Target, a predicted transcriptional regulator from Eggerthellaceae (possibly one domain of it): MENTSLKSQVGSNIARLRTAAGIPQGSFALMVGVSRQYLIDIESGRANPTVDVLERIAGGLDIPIRALFEDF

Starting antibody Fv: VH: EVQLLESGGGLVQPGGSLRLSCAASGFTFSDYAMSWVRQAPGKGLEWVSAISISGDSTYYADSVKGRFTISRDNSKNTLYLQMNSLRAEDTAVYYCVKNRFKGARISPAGMGSWGRGTTVTVSS VL: QSVLTQPPSVSEAPGQRVTIACSGSSSNIGANFVSWYQQLPGKAPTLLIYYAFLRPSGVSDRFSGSKSGTSASLAISGLQSEDEADYYCAAWDSSLSAFVFGGGTKVTVL

Predicted structure:
């Protein structure tokens, strides 16, 4: 069973950390190699991104991947 | 390795002008917003100004608005601070500061690398 | 007075733990992450903590950050003489449209 609260937590963290870094959503999608719509779906918790995608997102935010799973 | 080298500081009389420069290397300058932060002798840190990646947005502390102008030349990897109508209270070490985050506007999450500073003394 | 409030100094014996409080408001720490900077005597500041909790590469895990509401805290465990420095909290203030610093805290190792 997929844990929808985990996808929502990770998506919320990505949105909060990206916004706090001051990086526009469209620019960030380009930076990390995903479509803007896919990033929207990830941040809203609708998508189930792969570990490889999460690694690119964490790299774009200059954080360790584990930070995406913390309470912010 | 990120290097930020400030220059252009010196001794100037009240009402005078100085132009500070910051030469950047070791990173893609045009990918990062930049700031100036100052520290008066024996005092704490005070943010002075920031500039967006393209240079089209600029921000200033109230204490310097109308007197200081931040600018950048991305083709020369150089940040500038034009300081006019200088006052004794502008006496400080001025630091060039790189935003931590690539592609970011002014970042609330933290400043990254700092230069060694250049000293400005405003005195009669 | 600084927009963010820090104690002017703290001190403890080697090996002990110190904490540095940073008090703000809803427009700065309440809305934005805090960062912490270490300034060794005679040196430029360096980034110590960002996103309230995270350490840049090369920063010892003896340093940790926390945030609650409109306040933040820096902790230094296993206090060593090389930790004697000034420590500044900082955050973006959305109402001032400015980056704001605390007044700084001098850490002394007894």
């Amino acid at each position: 069973m997929e844990n929808t609260s985990l996808k929502s937590q990770v998506g919320s963290n990505i949105a909060r950390l990206r916004t706090a870094a001051g990086i526009p959503q469209g620019s960030f999608a380009l930076m990390v190699g995903v479509s803007r719509q896919y990033l929207i779906d990830i941040e809203s918790g609708r998508a189930n991104p792969t570990v490889d995608v999460l690694e690119r997102i964490a790299g774009g935010l200059d954080i360790p991947i584990r930070a995406l799973f913390e309470d912010f | 390795e990120v290097q930020l080298l400030e220059s252009g500081g010196g001794l100037v009389q009240p009402g005078g002008s100085l132009r500070l420069s910051c030469a950047a290397s070791g990173f893609t300058f045009s990918d990062y917003a930049m700031s100036w932060v100052r520290q008066a002798p024996g005092k704490g840190l005070e943010w002075v100004s920031a500039i967006s990646i393209s240079g089209d947005s600029t921000y200033y502390a109230d204490s310097v608005k109308g007197r200081f102008t931040i600018s950048r030349d991305n083709s020369k990897n150089t940040l500038y601070l034009q300081m006019n109508s200088l006052r004794a209270e502008d006496t400080a070490v001025y630091y060039c500061v790189k935003n931590r985050f690539k592609g970011a506007r002014i970042s609330p999450a933290g400043m990254g690398s700092w230069g060694r500073g250049t000293t400005v003394t405003v005195s009669s | 007075q600084s927009v963010l409030t820090q104690p002017p100094s703290v001190s403890e014996a080697p090996g002990q733990r110190v904490t540095i409080a940073c008090s703000g408001s809803s427009s700065n720490i309440g809305a934005n992450f805090v960062s912490w900077y270490q300034q060794l005597p005679g040196k430029a500041p360096t980034l110590l903590i960002y996103y309230a909790f995270l350490r840049p590469s090369g920063v010892s895990d003896r340093f940790s950050g926390s945030k609650s509401g409109t306040s933040a805290s820096l902790a230094i465990s296993g206090l060593q003489s090389e930790d004697e420095a000034d420590y500044y909290c900082a955050a973006w203030d959305s109402s001032l449209s400015a980056f704001v610093f605390g007044g700084g805290t001098k850490v002394t190792v007894l």

Heavy- and light-chain residues are marked H: and L: and numbered sequentially along each chain; unprefixed residues belong to the target. All structures and binding effects here were computed rather than measured, and may be mistaken.

In the starting model, CDR-H3 lay along Ala20, Ala21 and Gly22 and reached Leu61 and Asp62. The light chain covered Arg16 and a largely hydrophobic patch including Leu17, Ile63, Ala67 and Phe72. Each trial was compared with the reference, the best design so far, which was initially this Fv.

## Trial 1

The mutations were H:R100Y + H:G103Y + L:F33V. H:Arg100 had formed a salt bridge with Asp62 and hydrogen-bonded to its backbone, H:Gly103 had grazed Gly22, Ile23, Pro24 and Met31, and L:Phe33 had rested on Arg16, Leu17, Ala20 and Phe72.

The sequence containing them was predicted to bind far more loosely. No reliable pose emerged, but losing both a charge pair and a broad aromatic contact was a plausible cause.

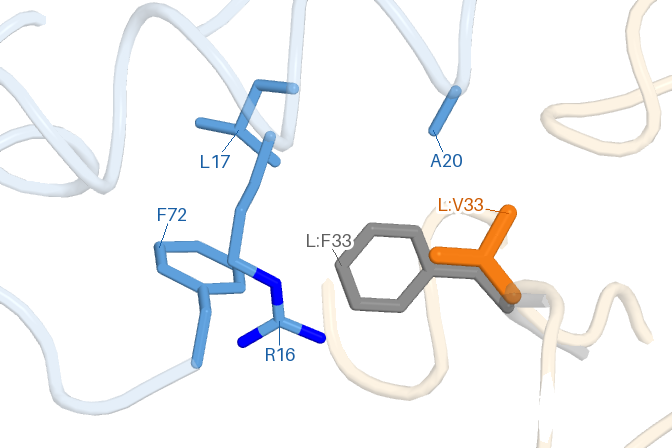
L:F33V overlaid on the reference pose near Arg16, Leu17, Ala20 and Phe72, with the old side chain gray, the new one orange and target residues blue. Only one of the repeated predictions is pictured each time, with dashes for its possible hydrogen bonds; the description keeps to bonds found in a majority of the models.

## Trial 2

H:A109T + L:F53A changed an alanine that had packed against Ala20 and shared a backbone hydrogen bond with it, and a ring that had touched Phe72.

Bearing these substitutions, the binder was expected to bind much less strongly. Its placement was uncertain. Branched threonine may have crowded Ala20, or alanine may have left Phe72 uncovered.

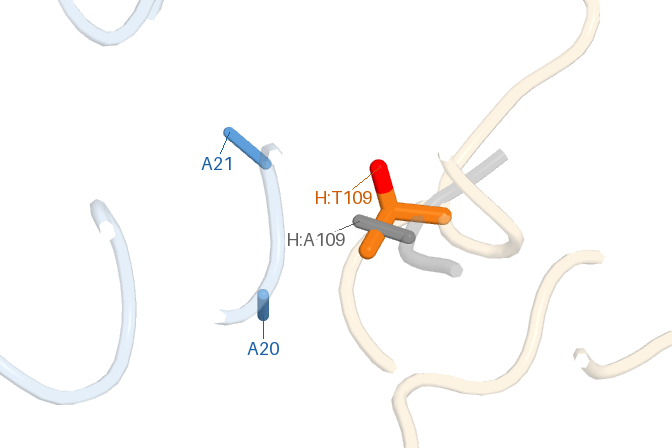
H:A109T overlaid on the reference pose beside Ala20 and Ala21.

## Trial 3

In H:F101L + H:I106L, the phenylalanine had lain against Ala21 and Leu61, while the isoleucine had only brushed Gly22.

For this pair, predicted binding worsened. H:Leu101 touched Leu61 and Asp62, and H:Leu106 made no lasting contact. The backbone bond of H:Arg105 moved from Gly22 to Ala21, and those from H:Ala109 to Ala20 and H:Arg100 to Asp62 disappeared, suggesting that the loop had slipped.

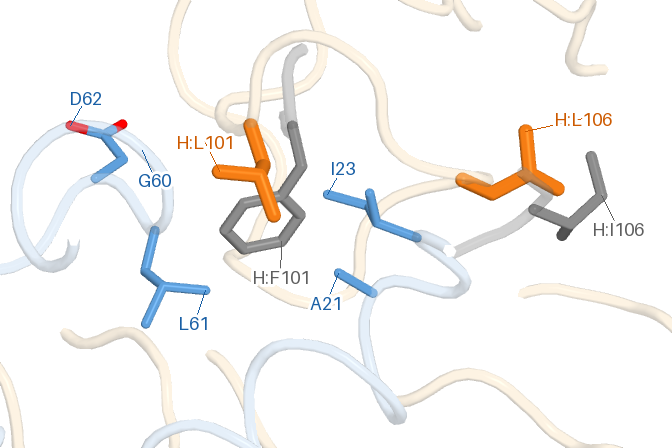
H:F101L + H:I106L with Ala21, Ile23, Leu61 and Asp62.

## Trial 4

Next came H:F101Y + H:S107Y + L:Y51R. Both heavy-chain residues had touched Ala21, and H:Phe101 also Leu61. L:Tyr51 had packed on Leu17 and Ile63 and hydrogen-bonded to the Leu17 backbone.

With these mutations, computed affinity fell sharply, and no dependable pose was found. Arginine probably suited the hydrophobic patch poorly, and the tyrosines may have lacked room at Ala21.

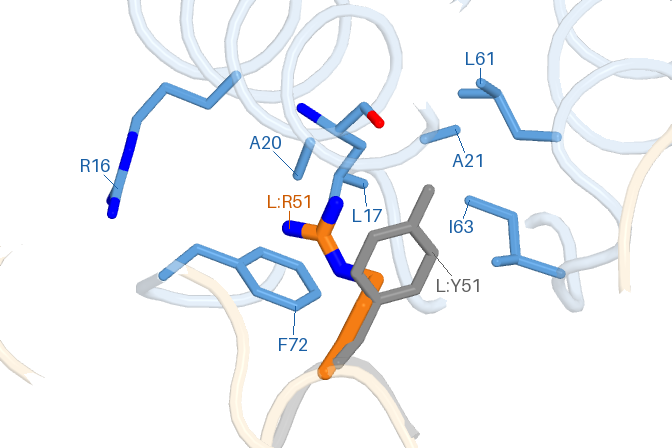
L:Y51R overlaid on the reference pose near Leu17, Ala20, Ile63 and Phe72.

## Trial 5

H:F101N + H:G103I + H:R105S replaced the ring on Ala21 and Leu61, the glycine skimming Met31, and an arginine whose backbone had bonded to that of Gly22.

This sequence bound far more loosely in the prediction, without a settled pose. Polar asparagine was presumably a poor partner for Leu61, though its effect could not be separated from the others.

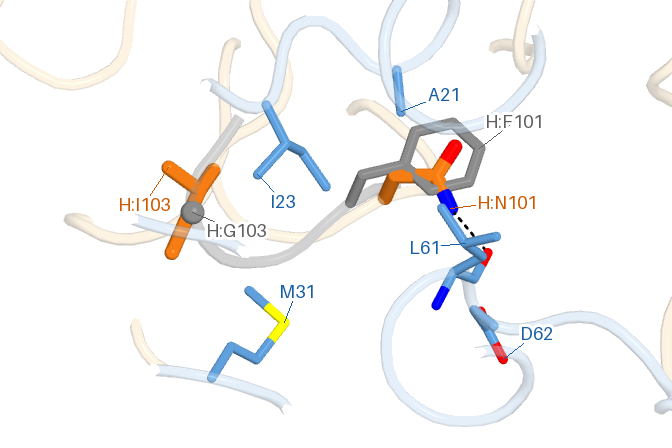
H:F101N + H:G103I near Ala21, Ile23, Met31 and Leu61.

## Trial 6

L:F33Y + L:Y51L altered the ring spanning Arg16, Leu17, Ala20 and Phe72, and the tyrosine that had engaged Leu17 and Ile63.

So substituted, the binder was predicted to bind with about the same strength, and the reference stayed. L:Tyr33 still packed on Ala20 and Phe72 and added hydrogen bonds to Arg16 and the Phe72 backbone. L:Leu51 touched only Ala20, giving up the bond to Leu17. A gain at one position may have offset a loss at the other.

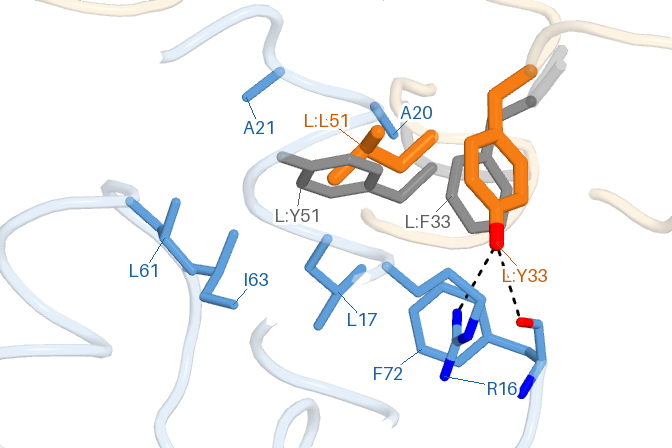
L:F33Y + L:Y51L among Arg16, Leu17, Ala20, Ile63 and Phe72.

## Trial 7

H:R100H + L:Y50T changed both partners of Asp62. H:Arg100 had supplied the salt bridge, and the framework residue L:Tyr50 had bonded to the Asp62 backbone while leaning on Ile63.

Here modelled binding worsened greatly, leaving no trustworthy pose. Histidine is shorter than arginine and mostly neutral, and threonine lacks tyrosine's reach, so Asp62 probably went unpaired.

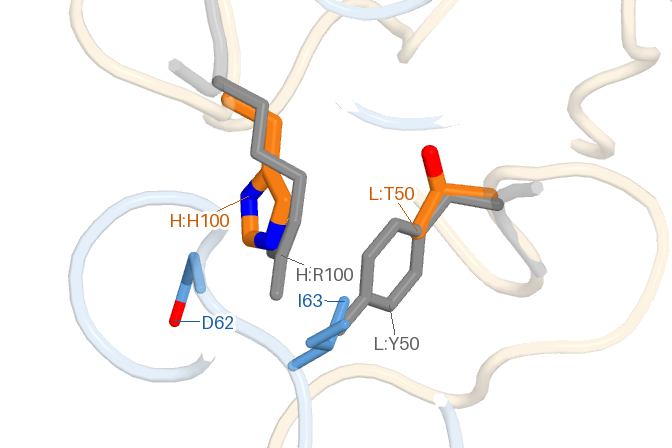
L:Y50T + H:R100H overlaid on the reference pose at Asp62 and Ile63.

## Trial 8

The mutations were H:A109P + L:F53T + L:L54F. H:Ala109 had bonded to the Ala20 backbone, L:Phe53 had met Phe72, and L:Leu54 had covered Ile63 and Ala67.

With them, predicted affinity dropped steeply. H:Pro109 packed on Ala20 and Ala21 but lost the hydrogen bond, consistent with proline having no amide hydrogen. L:Thr53 had no stable contact, L:Phe54 touched Pro64 instead, and H:Arg100 lost its bond to the Asp62 backbone. These losses likely added up.

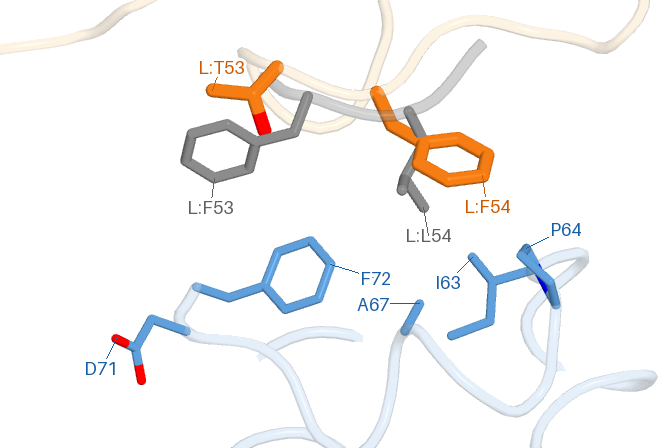
L:L54F + L:F53T beside Ile63, Pro64, Ala67 and Phe72.

## Trial 9

L:F33Q + L:Y50V replaced the ring lying between Arg16 and Phe72, and the tyrosine against Asp62 and Ile63.

The resulting sequence was computed to bind much more loosely and could not be placed reliably. Glutamine offers no ring to pack with, and valine has no hydroxyl for the Asp62 backbone; either could have been responsible.

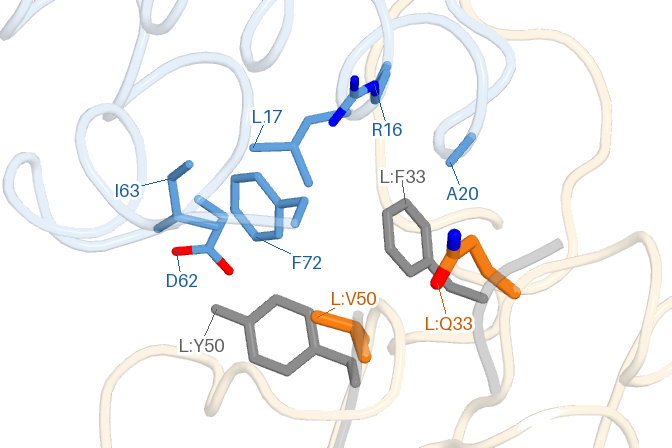
L:F33Q + L:Y50V near Arg16, Ala20, Asp62, Ile63 and Phe72.

## Trial 10

H:K102W + H:G103Y + H:R105N reworked the middle of CDR-H3. The lysine and glycine had only skimmed Ile23 and Met31, and the arginine had held Gly22 through its backbone.

Carrying these changes, the binder was expected to bind far less strongly. No convincing pose was available to explain this. Adjacent bulky rings, or the loss of two positive charges, may have disturbed the loop.

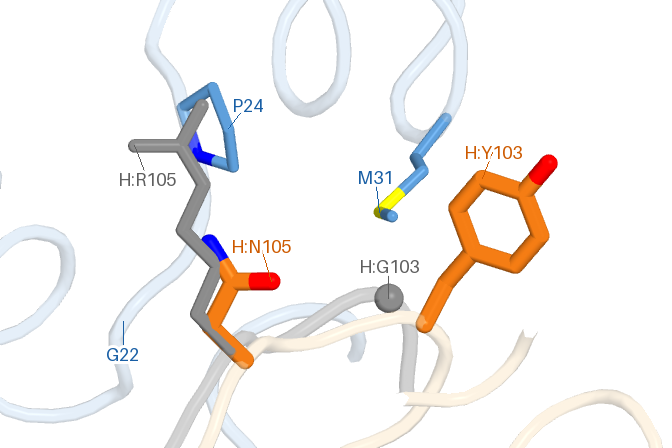
H:G103Y + H:R105N near Gly22, Pro24 and Met31.

## Trial 11

H:K102E + L:F33L reversed the charge of a lysine at the edge of Ile23 and Met31, and replaced the ring over Arg16, Leu17, Ala20 and Phe72.

Predicted binding became much worse, with the pose unresolved. Leucine may not have filled the ring's space, and glutamate added negative charge to the loop that engaged Asp62.

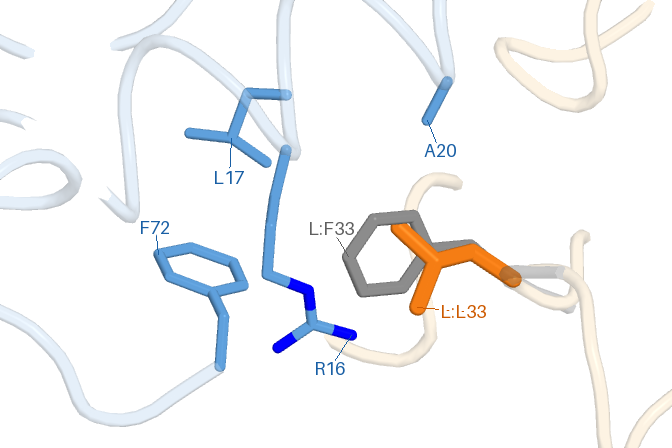
L:F33L overlaid on the reference pose beside Arg16, Leu17, Ala20 and Phe72.

## Trial 12

In H:S107Y + L:F33I, the serine had sat against Ala21 and the phenylalanine had stretched from Arg16 to Phe72.

With this pair, modelled affinity fell. H:Tyr107 found no lasting partner, and L:Ile33 retained only Ala20. The bonds from H:Ala109 to Ala20 and from H:Arg100 to the Asp62 backbone were lost. Hydrophobicity without a ring seemed insufficient at L:33, though the tyrosine may also have displaced the loop.

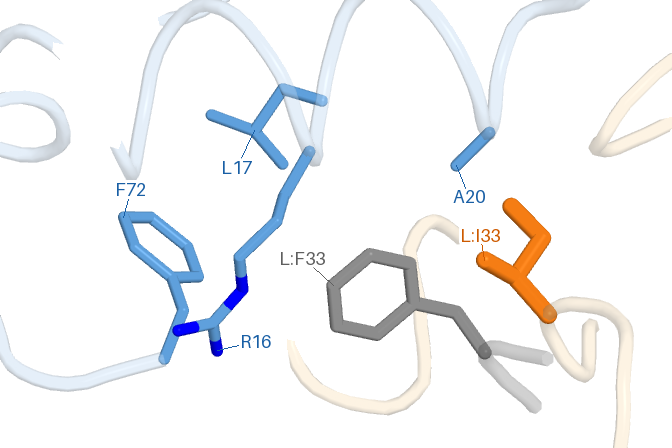
L:F33I with Arg16, Leu17, Ala20 and Phe72.

## Trial 13

H:A104Y + H:P108V changed residues that had rested on Gly22 and Ala20, respectively.

The sequence containing both was predicted to bind far more loosely. H:Tyr104 lay on Pro24, H:Val108 kept Ala20 and gained a backbone bond to it, and H:Arg100 lost its bond to the Asp62 backbone. These modest shifts did not explain so large a decline.

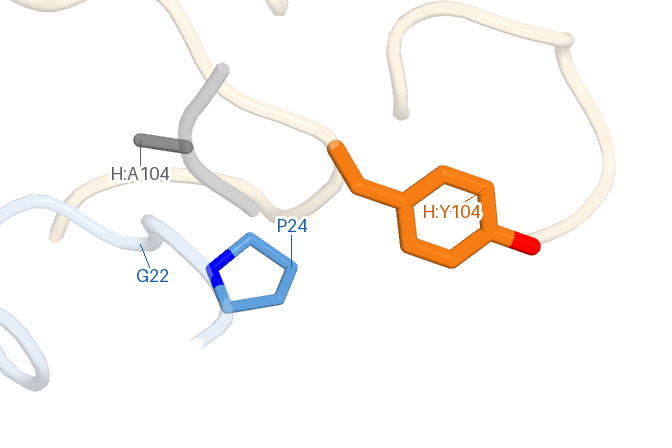
H:A104Y near Gly22 and Pro24, with the reference overlaid on the new pose.

## Trial 14

H:P108S + L:Y50T replaced the proline on Ala20 and the tyrosine that had bonded to the Asp62 backbone and touched Ile63.

Bearing them, the binder bound less strongly in the model. H:Ser108 only grazed Ala20 and L:Thr50 made no consistent contact, although H:Phe101 and H:Ala104 picked up Ile23. Losing the tyrosine's reach was a likely cause, in keeping with trials 7 and 9.

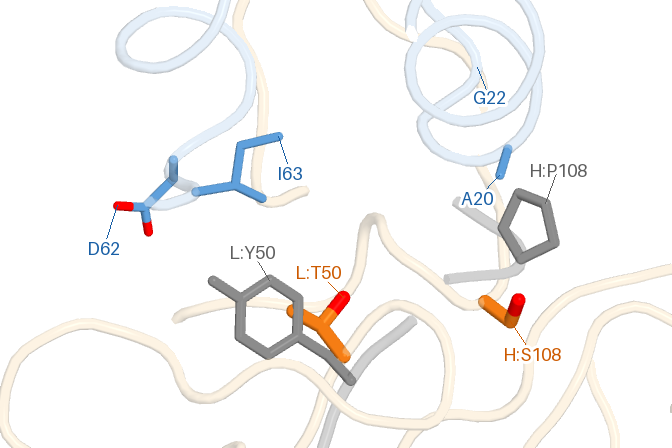
H:P108S + L:Y50T with Ala20, Gly22, Asp62 and Ile63.

## Trial 15

H:R100A + L:F53P changed the salt-bridge partner of Asp62 and the ring against Phe72.

For this combination, computed binding worsened severely, and no credible pose appeared. Alanine cannot pair with a carboxylate, and proline may have distorted CDR-L2 as well as uncovering Phe72.

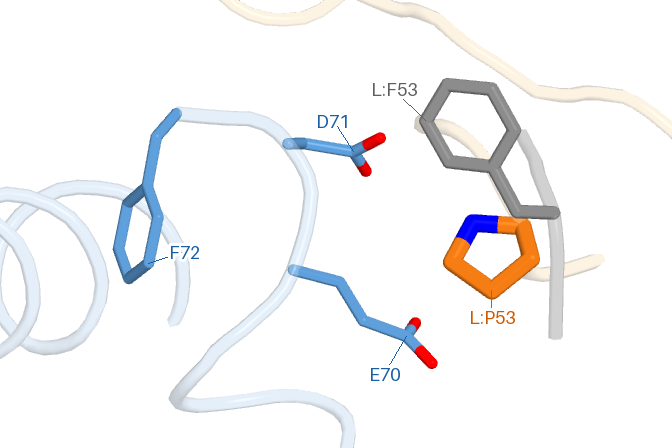
L:F53P near Glu70, Asp71 and Phe72.

## Trial 16

In H:G103W + H:R105N, the glycine had been in faint contact with Gly22, Ile23, Pro24 and Met31, and the arginine had shared a backbone bond with Gly22.

With these mutations, predicted affinity rose, and the variant became the reference. H:Trp103 packed on Ser27, Leu30 and Met31, H:Lys102 settled against Met31, and H:Asn105 preserved the Gly22 bond. The broad indole probably helped by covering more of this helix. Tyrosine and isoleucine at H:103 had appeared only in much poorer variants, but alongside other mutations that may have masked any benefit.

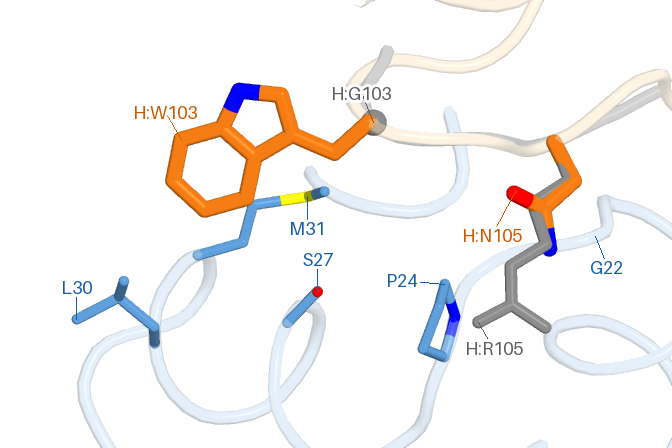
H:G103W + H:R105N with Gly22, Ser27, Leu30 and Met31.

## Trial 17

H:R100K + H:P108S + L:F33Y was made on the new reference. There the arginine had held Asp62 by charge and a bond to its backbone, the proline had touched Ala20, and the phenylalanine had packed on Ala20 and Phe72.

This sequence was predicted to bind more tightly and was carried forward. H:Lys100 kept the salt bridge without the backbone bond, suggesting that charge mattered more. H:Ser108 bonded to the Ala20 backbone through both its main chain and side chain, which it had not done in trial 14. L:Tyr33 kept its packing and again bonded to Arg16 and the Phe72 backbone. The added hydrogen bonds plausibly explained the gain, though no mutation could be credited alone.

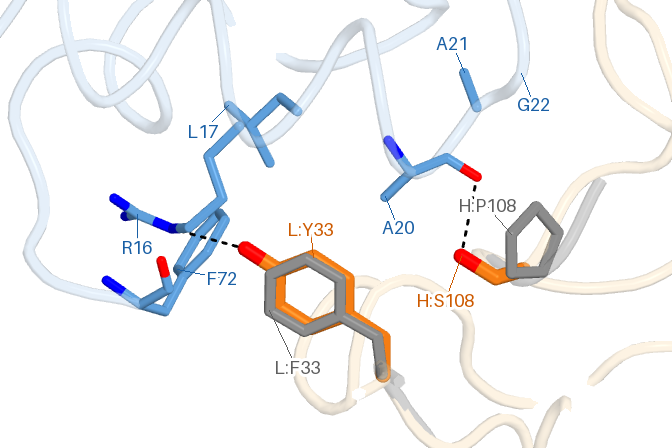
L:F33Y + H:P108S with Arg16, Ala20, Ala21 and Phe72.

## Trial 18

H:N99G + L:L54I changed an asparagine with no regular target contact and a leucine that by then lay on Ile63 and Phe72.

Bearing these substitutions, the binder was expected to bind more strongly, and it became the reference. L:Ile54 packed on Ile63 and Pro64, and H:Phe101 gained Ile23. H:Gly99 also stayed off the target, so any benefit from it was probably indirect, perhaps by letting CDR-H3 relax.

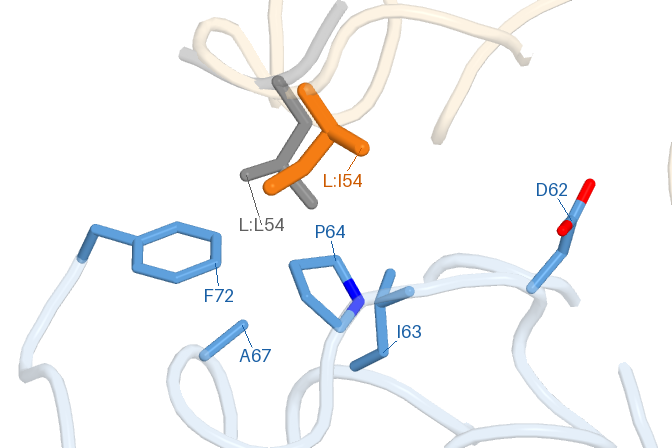
L:L54I beside Ile63, Pro64, Ala67 and Phe72.

## The resulting design

The best design overall came from trial 18 and carried H:N99G + H:R100K + H:G103W + H:R105N + H:P108S + L:F33Y + L:L54I. It was predicted to bind far better than the starting Fv, with a confidently modelled interface.

Its sequence: VH: EVQLLESGGGLVQPGGSLRLSCAASGFTFSDYAMSWVRQAPGKGLEWVSAISISGDSTYYADSVKGRFTISRDNSKNTLYLQMNSLRAEDTAVYYCVKGKFKWANISSAGMGSWGRGTTVTVSS VL: QSVLTQPPSVSEAPGQRVTIACSGSSSNIGANYVSWYQQLPGKAPTLLIYYAFIRPSGVSDRFSGSKSGTSASLAISGLQSEDEADYYCAAWDSSLSAFVFGGGTKVTVL

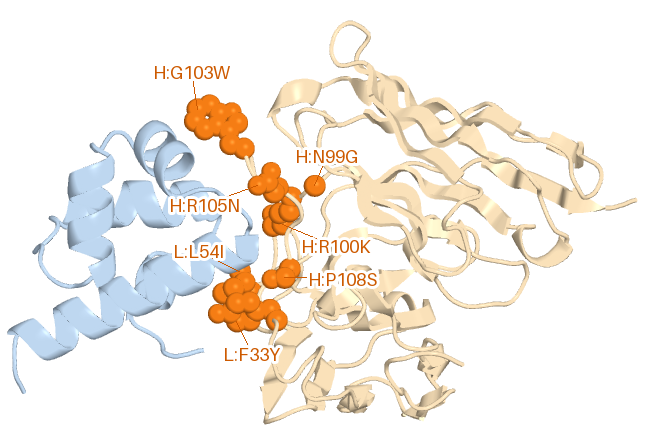
The whole final complex, with the target pale blue, the binder pale orange and side chains that differ from the start as orange spheres.

## What the predictions favored

Every trial combined mutations, so preferences at individual positions remained inferences. At Asp62, the predictions favored a long positive side chain at H:100, lysine or arginine, with L:Tyr50 bonding to the backbone. Along Ala20 to Gly22, they favored backbone hydrogen bonds from H:105, H:108 and H:109, with small residues at H:104 and H:107 to H:109. In the final model, H:Ser107 and H:Ser108 also bonded to this stretch through their side chains.

The preferred hydrophobic contacts came from H:Phe101 on Ala21, Ile23 and Leu61, H:Trp103 on Leu30 and Met31 with H:Lys102 alongside, L:Phe53 on Phe72, and an aliphatic L:54 on Ile63. Tyrosine suited L:33 and L:51, where it could both pack and hydrogen-bond around Arg16, Leu17 and Phe72.

The changes to avoid, all seen only in variants predicted to bind worse, were removing the charge at H:100, removing the ring at L:33, L:50 or L:53, replacing H:Phe101 or H:Lys102, placing arginine at L:51 or phenylalanine at L:54, and enlarging H:104, H:107 or H:109.